# Side-chain changes in a minibinder against FabG

The target was the bacterial 3-oxoacyl-[acyl-carrier-protein] reductase FabG: MSTLTGKTALVTGGSRGIGRAVALRLAADGARVAVHYGGNKVAADETVGLIEDAGGRAFAVRADFAAADAADRMFEQLVPALDGAGLDILVNNAGIGSTNPVAGVTAAEFDELFTVNVRTPFLVVQRALPLLNDGGRVVQIGSVASTRIAVSTQIAYTMTKAALDAMTPSLANELGRRGITVNTVAPGVIRTDLTAGHTASPEAVAGLSAITALGRLGEPEDVAGAVGFLAGPDAAFVTGQTLDVCGGNWLGPIIPA

The starting binder was an 82-residue miniprotein: SDEEFYEFERRFEERWAAFRKEMLIFGFDAQIAAENWDSFSEEQKENFLKEVKDFFKKYREMMKELKKYRKARREFERRKRQ

In silico complex, binder last:
Amino acid sequence: MSTLTGKTALVTGGSRGIGRAVALRLAADGARVAVHYGGNKVAADETVGLIEDAGGRAFAVRADFAAADAADRMFEQLVPALDGAGLDILVNNAGIGSTNPVAGVTAAEFDELFTVNVRTPFLVVQRALPLLNDGGRVVQIGSVASTRIAVSTQIAYTMTKAALDAMTPSLANELGRRGITVNTVAPGVIRTDLTAGHTASPEAVAGLSAITALGRLGEPEDVAGAVGFLAGPDAAFVTGQTLDVCGGNWLGPIIPA
Amino acid sequence: SDEEFYEFERRFEERWAAFRKEMLIFGFDAQIAAENWDSFSEEQKENFLKEVKDFFKKYREMMKELKKYRKARREFERRKRQ
């Protein structure tokens, strides 16, 4: 018996990477999954196809998180597709990244980061509230770069993750009487596209593995496993928390044998 | 001498700790660059490619130092067993 049978989940940014792994995991656990995407319909259709090929249920929902009406456009598609069932699981994963030091961040870049990573996710939570079933789950995808590690090249980006993190305990407090839990999963460095193109190297993978307590890079499935736990019945008393899924990459100087 | 090894070990551990921080920064930057490359400005792309080159130089130097440290530690441990 799958632990999420009869549940419906929305995974924002679910077309690839961590979001895809989360969508696949929740579907494997029995949930029907709404896979949100921005502009990459092909990737979203691939994720839906993978779920359906494995015997699960999924559908795609398009919204450009940079647009002022993104949440409205998302829920105009989501609500009819729910067919009166409500929403049990919300995973806030969609976002964009940036690697500029403070002096290099333009006002336009700053505004886009906050719109996509903070404003729109907040409005998605707002629109989801009347649809969330009692006993539901909200899982935010954060980053250890906002809580554990000083990454000087990502200050504007990490500010957006910290803003999203701040919502977790307050929203958990607001929704607790409905049996709804709200938690953050904070990944470390995850092997998604690190090995692709001109940014990939075996040396980077080896170096990151060497400094990580578990001796390897995280995979999207490691994050999806943590989300699966938080979304399921075993996590019913876990709320307002941040769970690092980073293999111990910040714990201290480990010199490999 | 034992004192020479302990001083070498202390210096190596300090350098390893500094390298670890740099490795983490690079890893997060590489992930962001890989996931967002098409939306990066040309300046962002150029800055990241420079970061890649600088990092690999440091990585190669540190891996040579790690190899030296491992050899010295094994020899130190063998001497202590005798």

The site combined loops and short helical stretches of FabG. The binder's first helix ran from the target's C-terminal tail (I254 to A257), past I211 and a largely nonpolar patch around V144 and I149, to the loop at G97 to T99. Its second helix met target T199 to G207 and the tail.

All structures and binding outcomes described here were computed, and none came from an assay. Each step altered the working design, meaning the best design so far.

## 1. F12Q and F40T

Binder F12 rested on target I255, and F40, in the binder's loop, on target T99. With F12Q and F40T, the binder was predicted to bind less readily. Q12 only grazed I255, T40 made no steady contact, and binder W16 lost its hydrogen bond to the target I254 backbone. Smaller polar side chains probably covered these surfaces less well than the rings had.

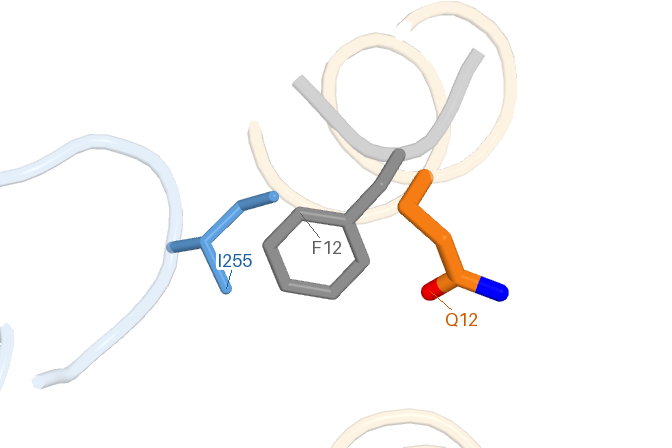
F12Q beside target I255, with the old side chain gray, the new one orange and target residues blue. In every panel, a dashed line is a polar contact in that particular model; some don't hold up in repeat predictions, and the text doesn't count them.

## 2. I25M and D29Y

Binder I25 lay against target V151, while D29 touched target T99 and hydrogen-bonded to T153 and Q154. The computed affinity of the I25M and D29Y variant fell behind that of the working design. Its position on FabG was uncertain, so no new contacts could be assigned. A bulky tyrosine may have fitted poorly among the aspartate's polar partners, although methionine could also have contributed.

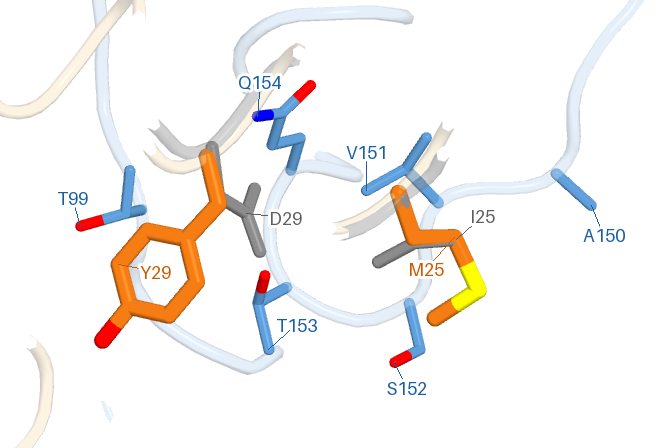
D29Y and I25M with target T99, V151, T153 and Q154.

## 3. W37P and L66I

Binder W37 packed against target H198 and T199, and L66 brushed target I255 and P256. A binder carrying W37P and L66I was expected to trail the working design. Neither new residue held a steady contact, and binder F48 shifted from target T199 to H198. Proline removed a broad aromatic surface and, lacking a backbone NH, may also have disturbed the end of the first helix.

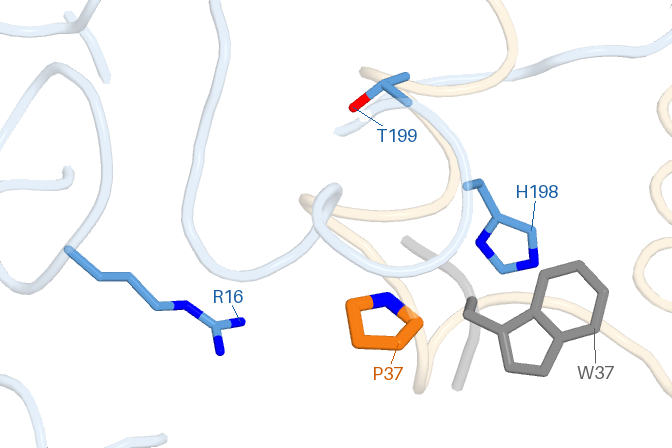
W37P with target residues R16, H198 and T199.

## 4. G27A and R70Y

Binder G27 lightly touched target V189 and L208, while R70 lay on target P256 and A257 and hydrogen-bonded to their backbone. With G27A and R70Y, the modelled binder bound less readily. No reliable placement emerged, leaving the result unexplained by contacts. Crowding by either the added methyl group or the ring was possible.

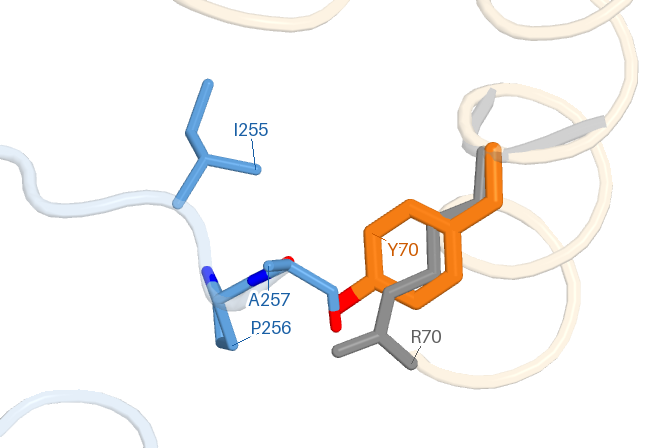
R70Y near target I255, P256 and A257, with the variant laid onto the earlier design's pose.

## 5. R20I and D29L

Binder R20 contacted target I211, W250 and G252 and hydrogen-bonded to the backbone of N249 and G252. Binder D29 bonded to target T153 and Q154. The predicted affinity of the R20I and D29L variant came out far behind the working design, and the complex could not be modelled with confidence. Neither new side chain could form hydrogen bonds, a plausible cost that this step could not assign to one position.

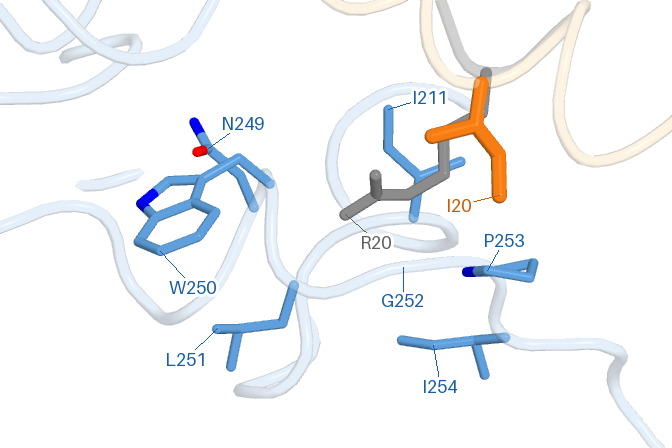
R20I with target I211 and N249 to I254.

## 6. I25L and E35Q

Binder I25 touched target V151, and E35 hydrogen-bonded to target T192. The I25L and E35Q variant was expected to fall behind the working design. Although both changes were conservative, its binding geometry was unresolved. Together with step 2, this hinted that isoleucine's shape suited V151, but position 25 had not changed alone in either case.

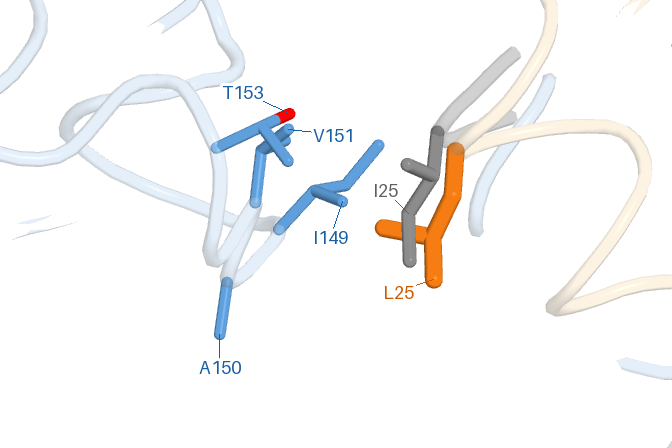
I25L with target I149, A150, V151 and T153.

## 7. R20A and D29Q

Binder R20 reached the target backbone at N249 and G252, and D29 bonded to target T153 and Q154. With R20A and D29Q, the binder was predicted to bind about as before, and the starting sequence remained the working design.

A20 kept only the contact with I211, while binder A17 gained target P253 and binder L24 moved from I211 to W250. Q29 retained a hydrogen bond to T153 and touched target V151. The arginine's bonds thus appeared dispensable. The loss in step 5 more likely reflected a nonpolar residue at 29 or a branched one at 20.

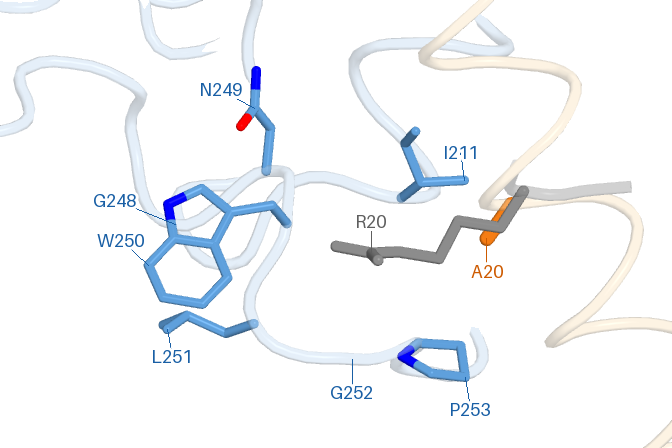
R20A with target I211 and G248 to P253.

## 8. E13R and L66G

Binder E13 rested on target I255, and L66 skimmed I255 and P256. In computed affinity, the E13R and L66G variant trailed the working design. R13 still touched I255, but G66 had no stable contact, and binder R70 lost its hydrogen bonds to the target's tail. Glycine may have loosened the second helix one turn from R70, although the charge reversal at 13 could not be excluded.

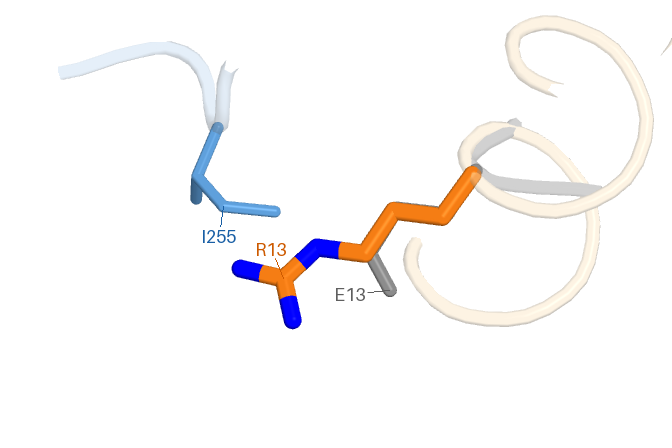
E13R beside target I255.

## 9. R20N and R70A

Both binder arginines bonded to target backbone, R20 at N249 and G252, and R70 at P256 and A257. The R20N and R70A variant was expected to finish about level with the working design and was not kept. N20 lay against target I211 and P253, whereas A70 made no lasting contact. Neither arginine seemed essential, perhaps because ordering a long, flexible side chain offset the value of its bonds.

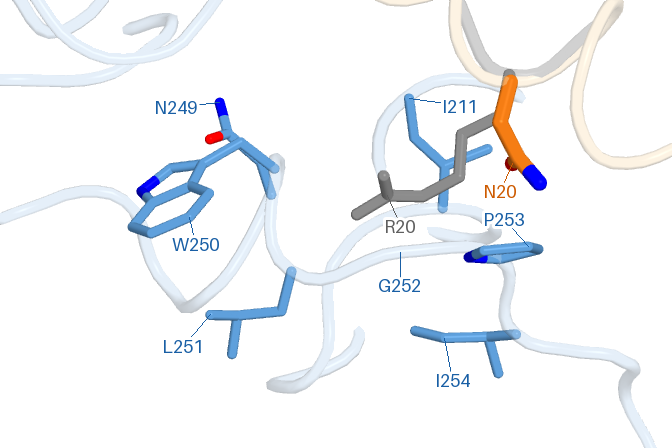
R20N with target I211 and N249 to I254.

## 10. N36H and Q44S

Binder N36 touched target G97 and bonded to its backbone, while Q44 sat at the fringe of target S98, N100 and E109. With N36H and Q44S, the binder was predicted to engage FabG less readily. H36 kept the G97 bond and added target I96, and S44 bonded to N100. Elsewhere, binder E35 gained target L194 and binder F48 lost target T199. These contacts, mostly gains, did not explain the decline.

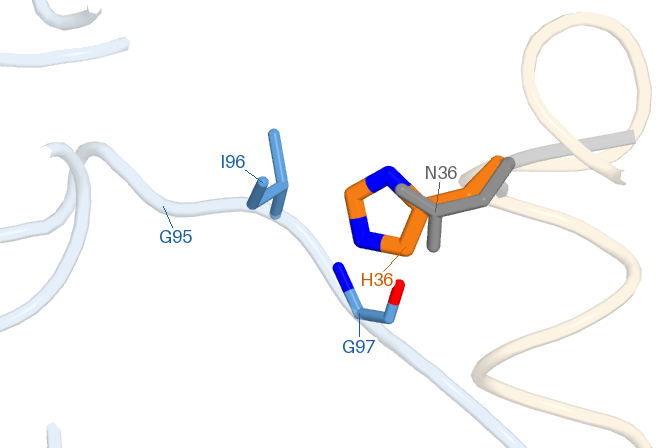
N36H with target G95, I96 and G97.

## 11. R20A and A30L

Binder R20 lay among target I211, N249, W250 and G252, while A30 scarcely reached target L194. The predicted affinity of the R20A and A30L variant came out ahead, and it became the working design.

A20 touched I211, with the same neighbouring shifts seen in step 7, and L30 packed against target T199. Leucine probably supplied nonpolar surface across a gap too wide for alanine. Because R20A had been neutral alongside D29Q, L30 was a plausible source of the gain, but no variant isolated it.

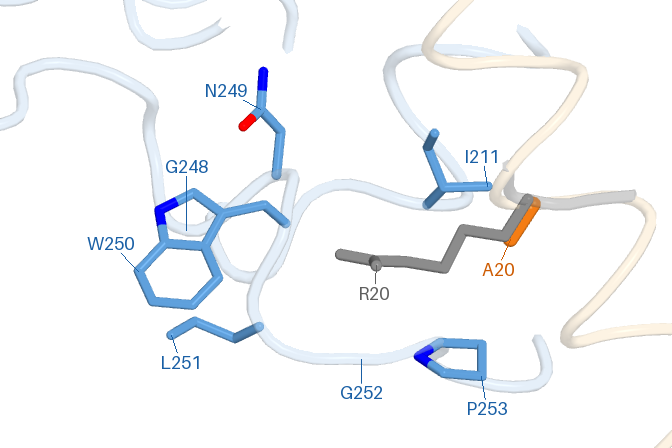
R20A with target I211, N249, W250, G252 and P253.

## 12. F40Y and Q44W

In the new working design, binder F40 rested on target T99, and Q44 bonded to target S98 and touched N100. The F40Y and Q44W variant was expected to come out roughly level and was not adopted. Y40 only grazed target G97 to T99, and W44 brushed T99 and N100. New packing of binder W16, F56 and Y59 on target A210, A204 and G207, respectively, may have balanced the looser loop contacts.

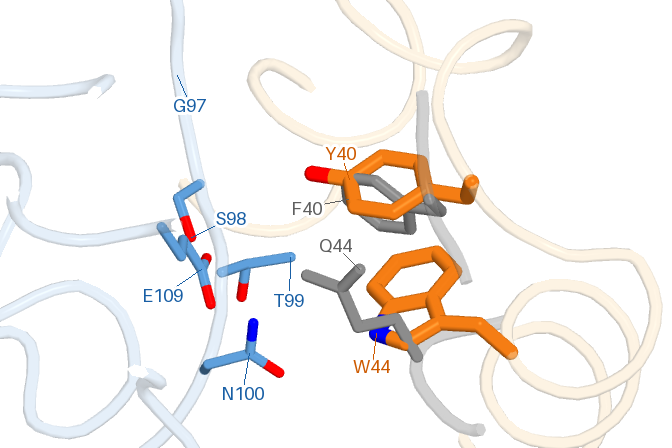
Q44W and F40Y with target G97 to N100 and E109.

## 13. L24Q and E35Q

Binder L24 packed among target I149, N249 and W250, while E35 by then had only a marginal contact with target T192. With L24Q and E35Q, the modelled binder bound less readily. Q24 kept I149 and bonded to the N249 backbone but lost W250, and Q35 remained marginal. The new bond probably did not repay placing an amide in nonpolar surroundings. However, E35Q had also been present in step 6 and may have carried its own cost.

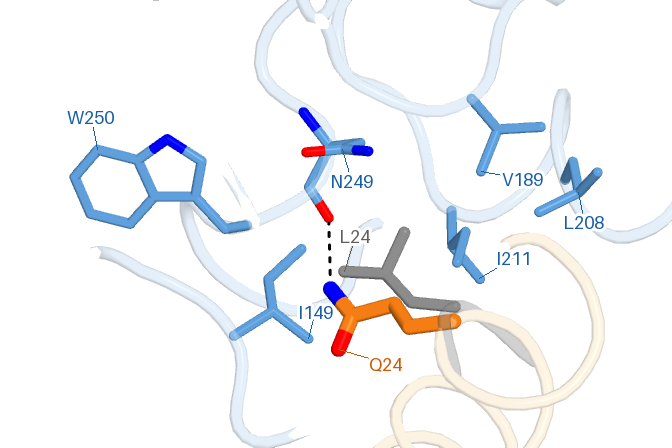
L24Q with target I149, I211, N249 and W250.

## 14. M23T and Y59F

Binder M23 lay along a target helix at A204, G207, L208 and I211, and Y59 touched E203 of the same helix. The computed affinity of the M23T and Y59F variant exceeded that of the working design, and both changes were carried forward.

T23 retained G207, L208 and I211, while F59 spread over E203, A206 and G207. Binder F55 gained target A204, and W16 gained target A210 and I254. A shorter side chain at 23 and a ring without its hydroxyl may together have let the helices fit more closely.

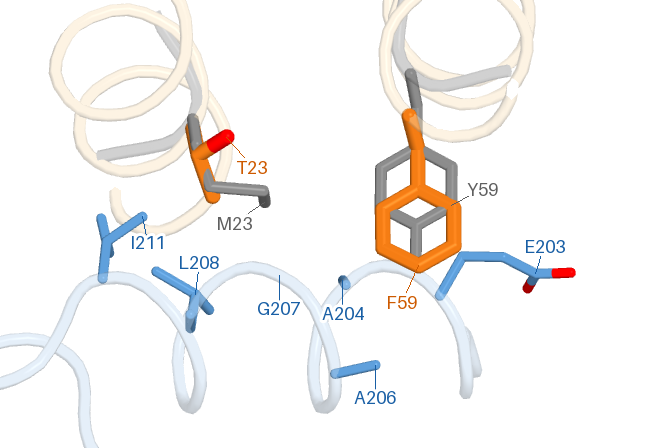
M23T and Y59F with target E203, A204, A206, G207, L208 and I211.

## 15. F56K and R70Q

Binder F56 contacted target S201 and E203, while R70 touched target A257 and bonded to its backbone. The F56K and R70Q variant was expected to come out ahead and became the working design.

K56 lay against E203, and Q70 bonded to the backbone of both P256 and A257. Binder W37 gained target T199, while Q44 lost its bond to target S98. Lysine plausibly complemented the glutamate's charge, and the shorter glutamine may have suited the distance to the tail. Their contributions could not be separated.

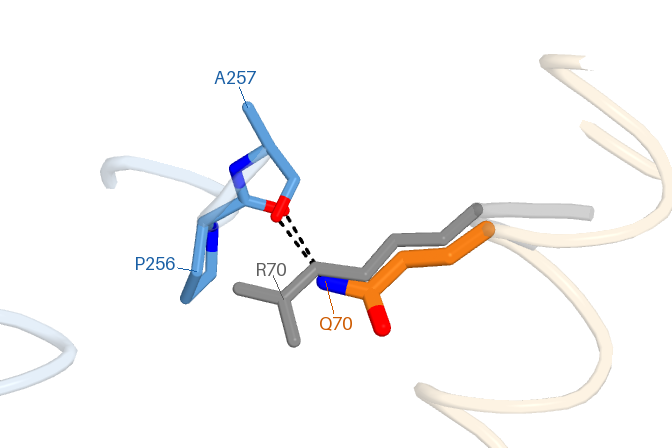
R70Q with target P256 and A257.

## 16. W16S and F59V

Binder W16 spanned target A210, I211, P253, I255 and P256 and bonded to the I254 backbone. Binder F59 covered target E203, A206 and G207. With W16S and F59V, the binder was predicted to bind far less readily.

S16 merely skimmed P253 and I255, and V59 hardly reached E203. Binder F12, L66 and Y69 also lost their packing on the tail. The small side chains probably could not fill the space left by the rings, and the wider losses suggested that W16 had helped position the tail.

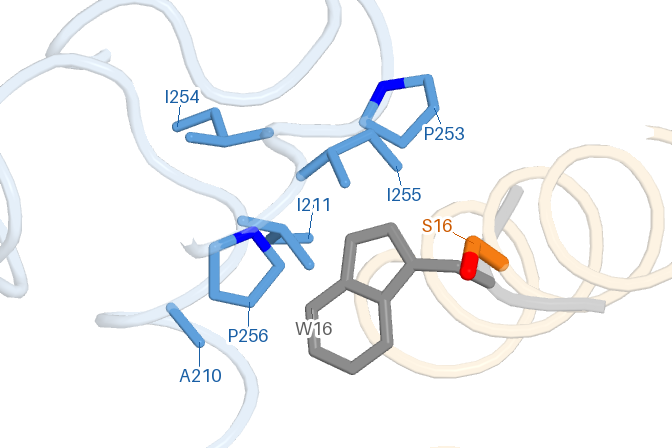
W16S with target A210, I211 and P253 to P256.

## 17. F59Y and R60E

Binder F59 lay on target E203, A206 and G207, and R60 lightly touched E203. The predicted affinity of the F59Y and R60E variant came out about even with the working design, which was retained. Y59 kept the same contacts, while E60 placed a negative charge near E203 without an evident net penalty. Either ring therefore seemed acceptable at 59, which cautioned against crediting step 14 to hydroxyl removal alone.

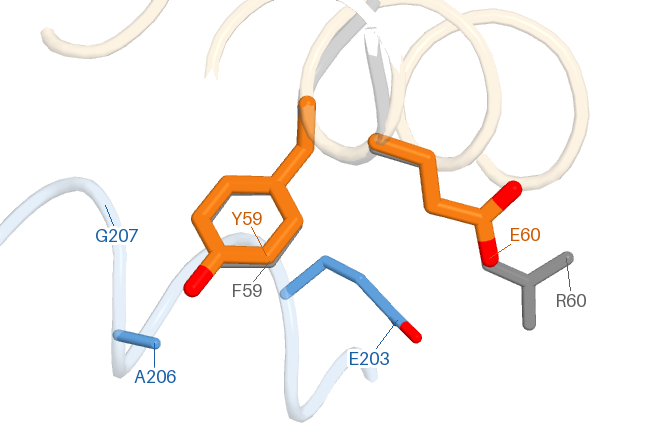
F59Y and R60E with target E203, A206 and G207.

## The final design and the target's preferences

The best design arose in step 15 and carried R20A, M23T, A30L, F56K, Y59F and R70Q. It was predicted to bind far better than the start, with a confidently modelled interface.

Its sequence was: SDEEFYEFERRFEERWAAFAKETLIFGFDLQIAAENWDSFSEEQKENFLKEVKDFKKKFREMMKELKKYQKARREFERRKRQ

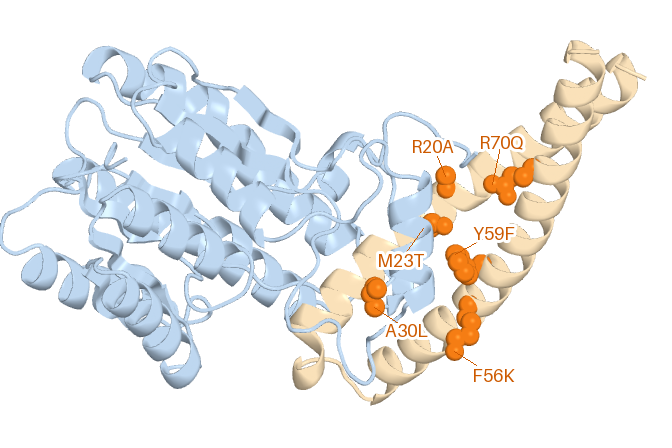
The whole final complex, with the target pale blue, the binder pale orange and side chains that differ from the start as orange spheres.

The predictions favored a mostly nonpolar binder face with selected hydrogen bonds, although paired changes left each positional preference an inference. Large aromatics carried the contact with the target's tail and nearby helix: tryptophan at binder position 16, supported by F12 and Y69, and phenylalanine or tyrosine at 59. Small side chains sufficed at 20 and 23, facing target I211, while aliphatic residues suited 24, 25 and 30. Binder W37 and F40 covered target loops. Binder F28, Q31 and I32 also sat in the interface but were never varied.

Among polar binder residues, the predictions favored aspartate or glutamine at 29 for target T153, and lysine at 56 beside target E203 together with glutamine at 70 for the tail backbone. They disfavored variants that stripped away interface rings, put proline or glycine into the helices, made position 24 polar, replaced I25 or E35, or placed leucine or tyrosine at 29. Added hydrogen bonds did not reliably improve predicted binding, which appeared to depend more on side chains sized to the surface they faced.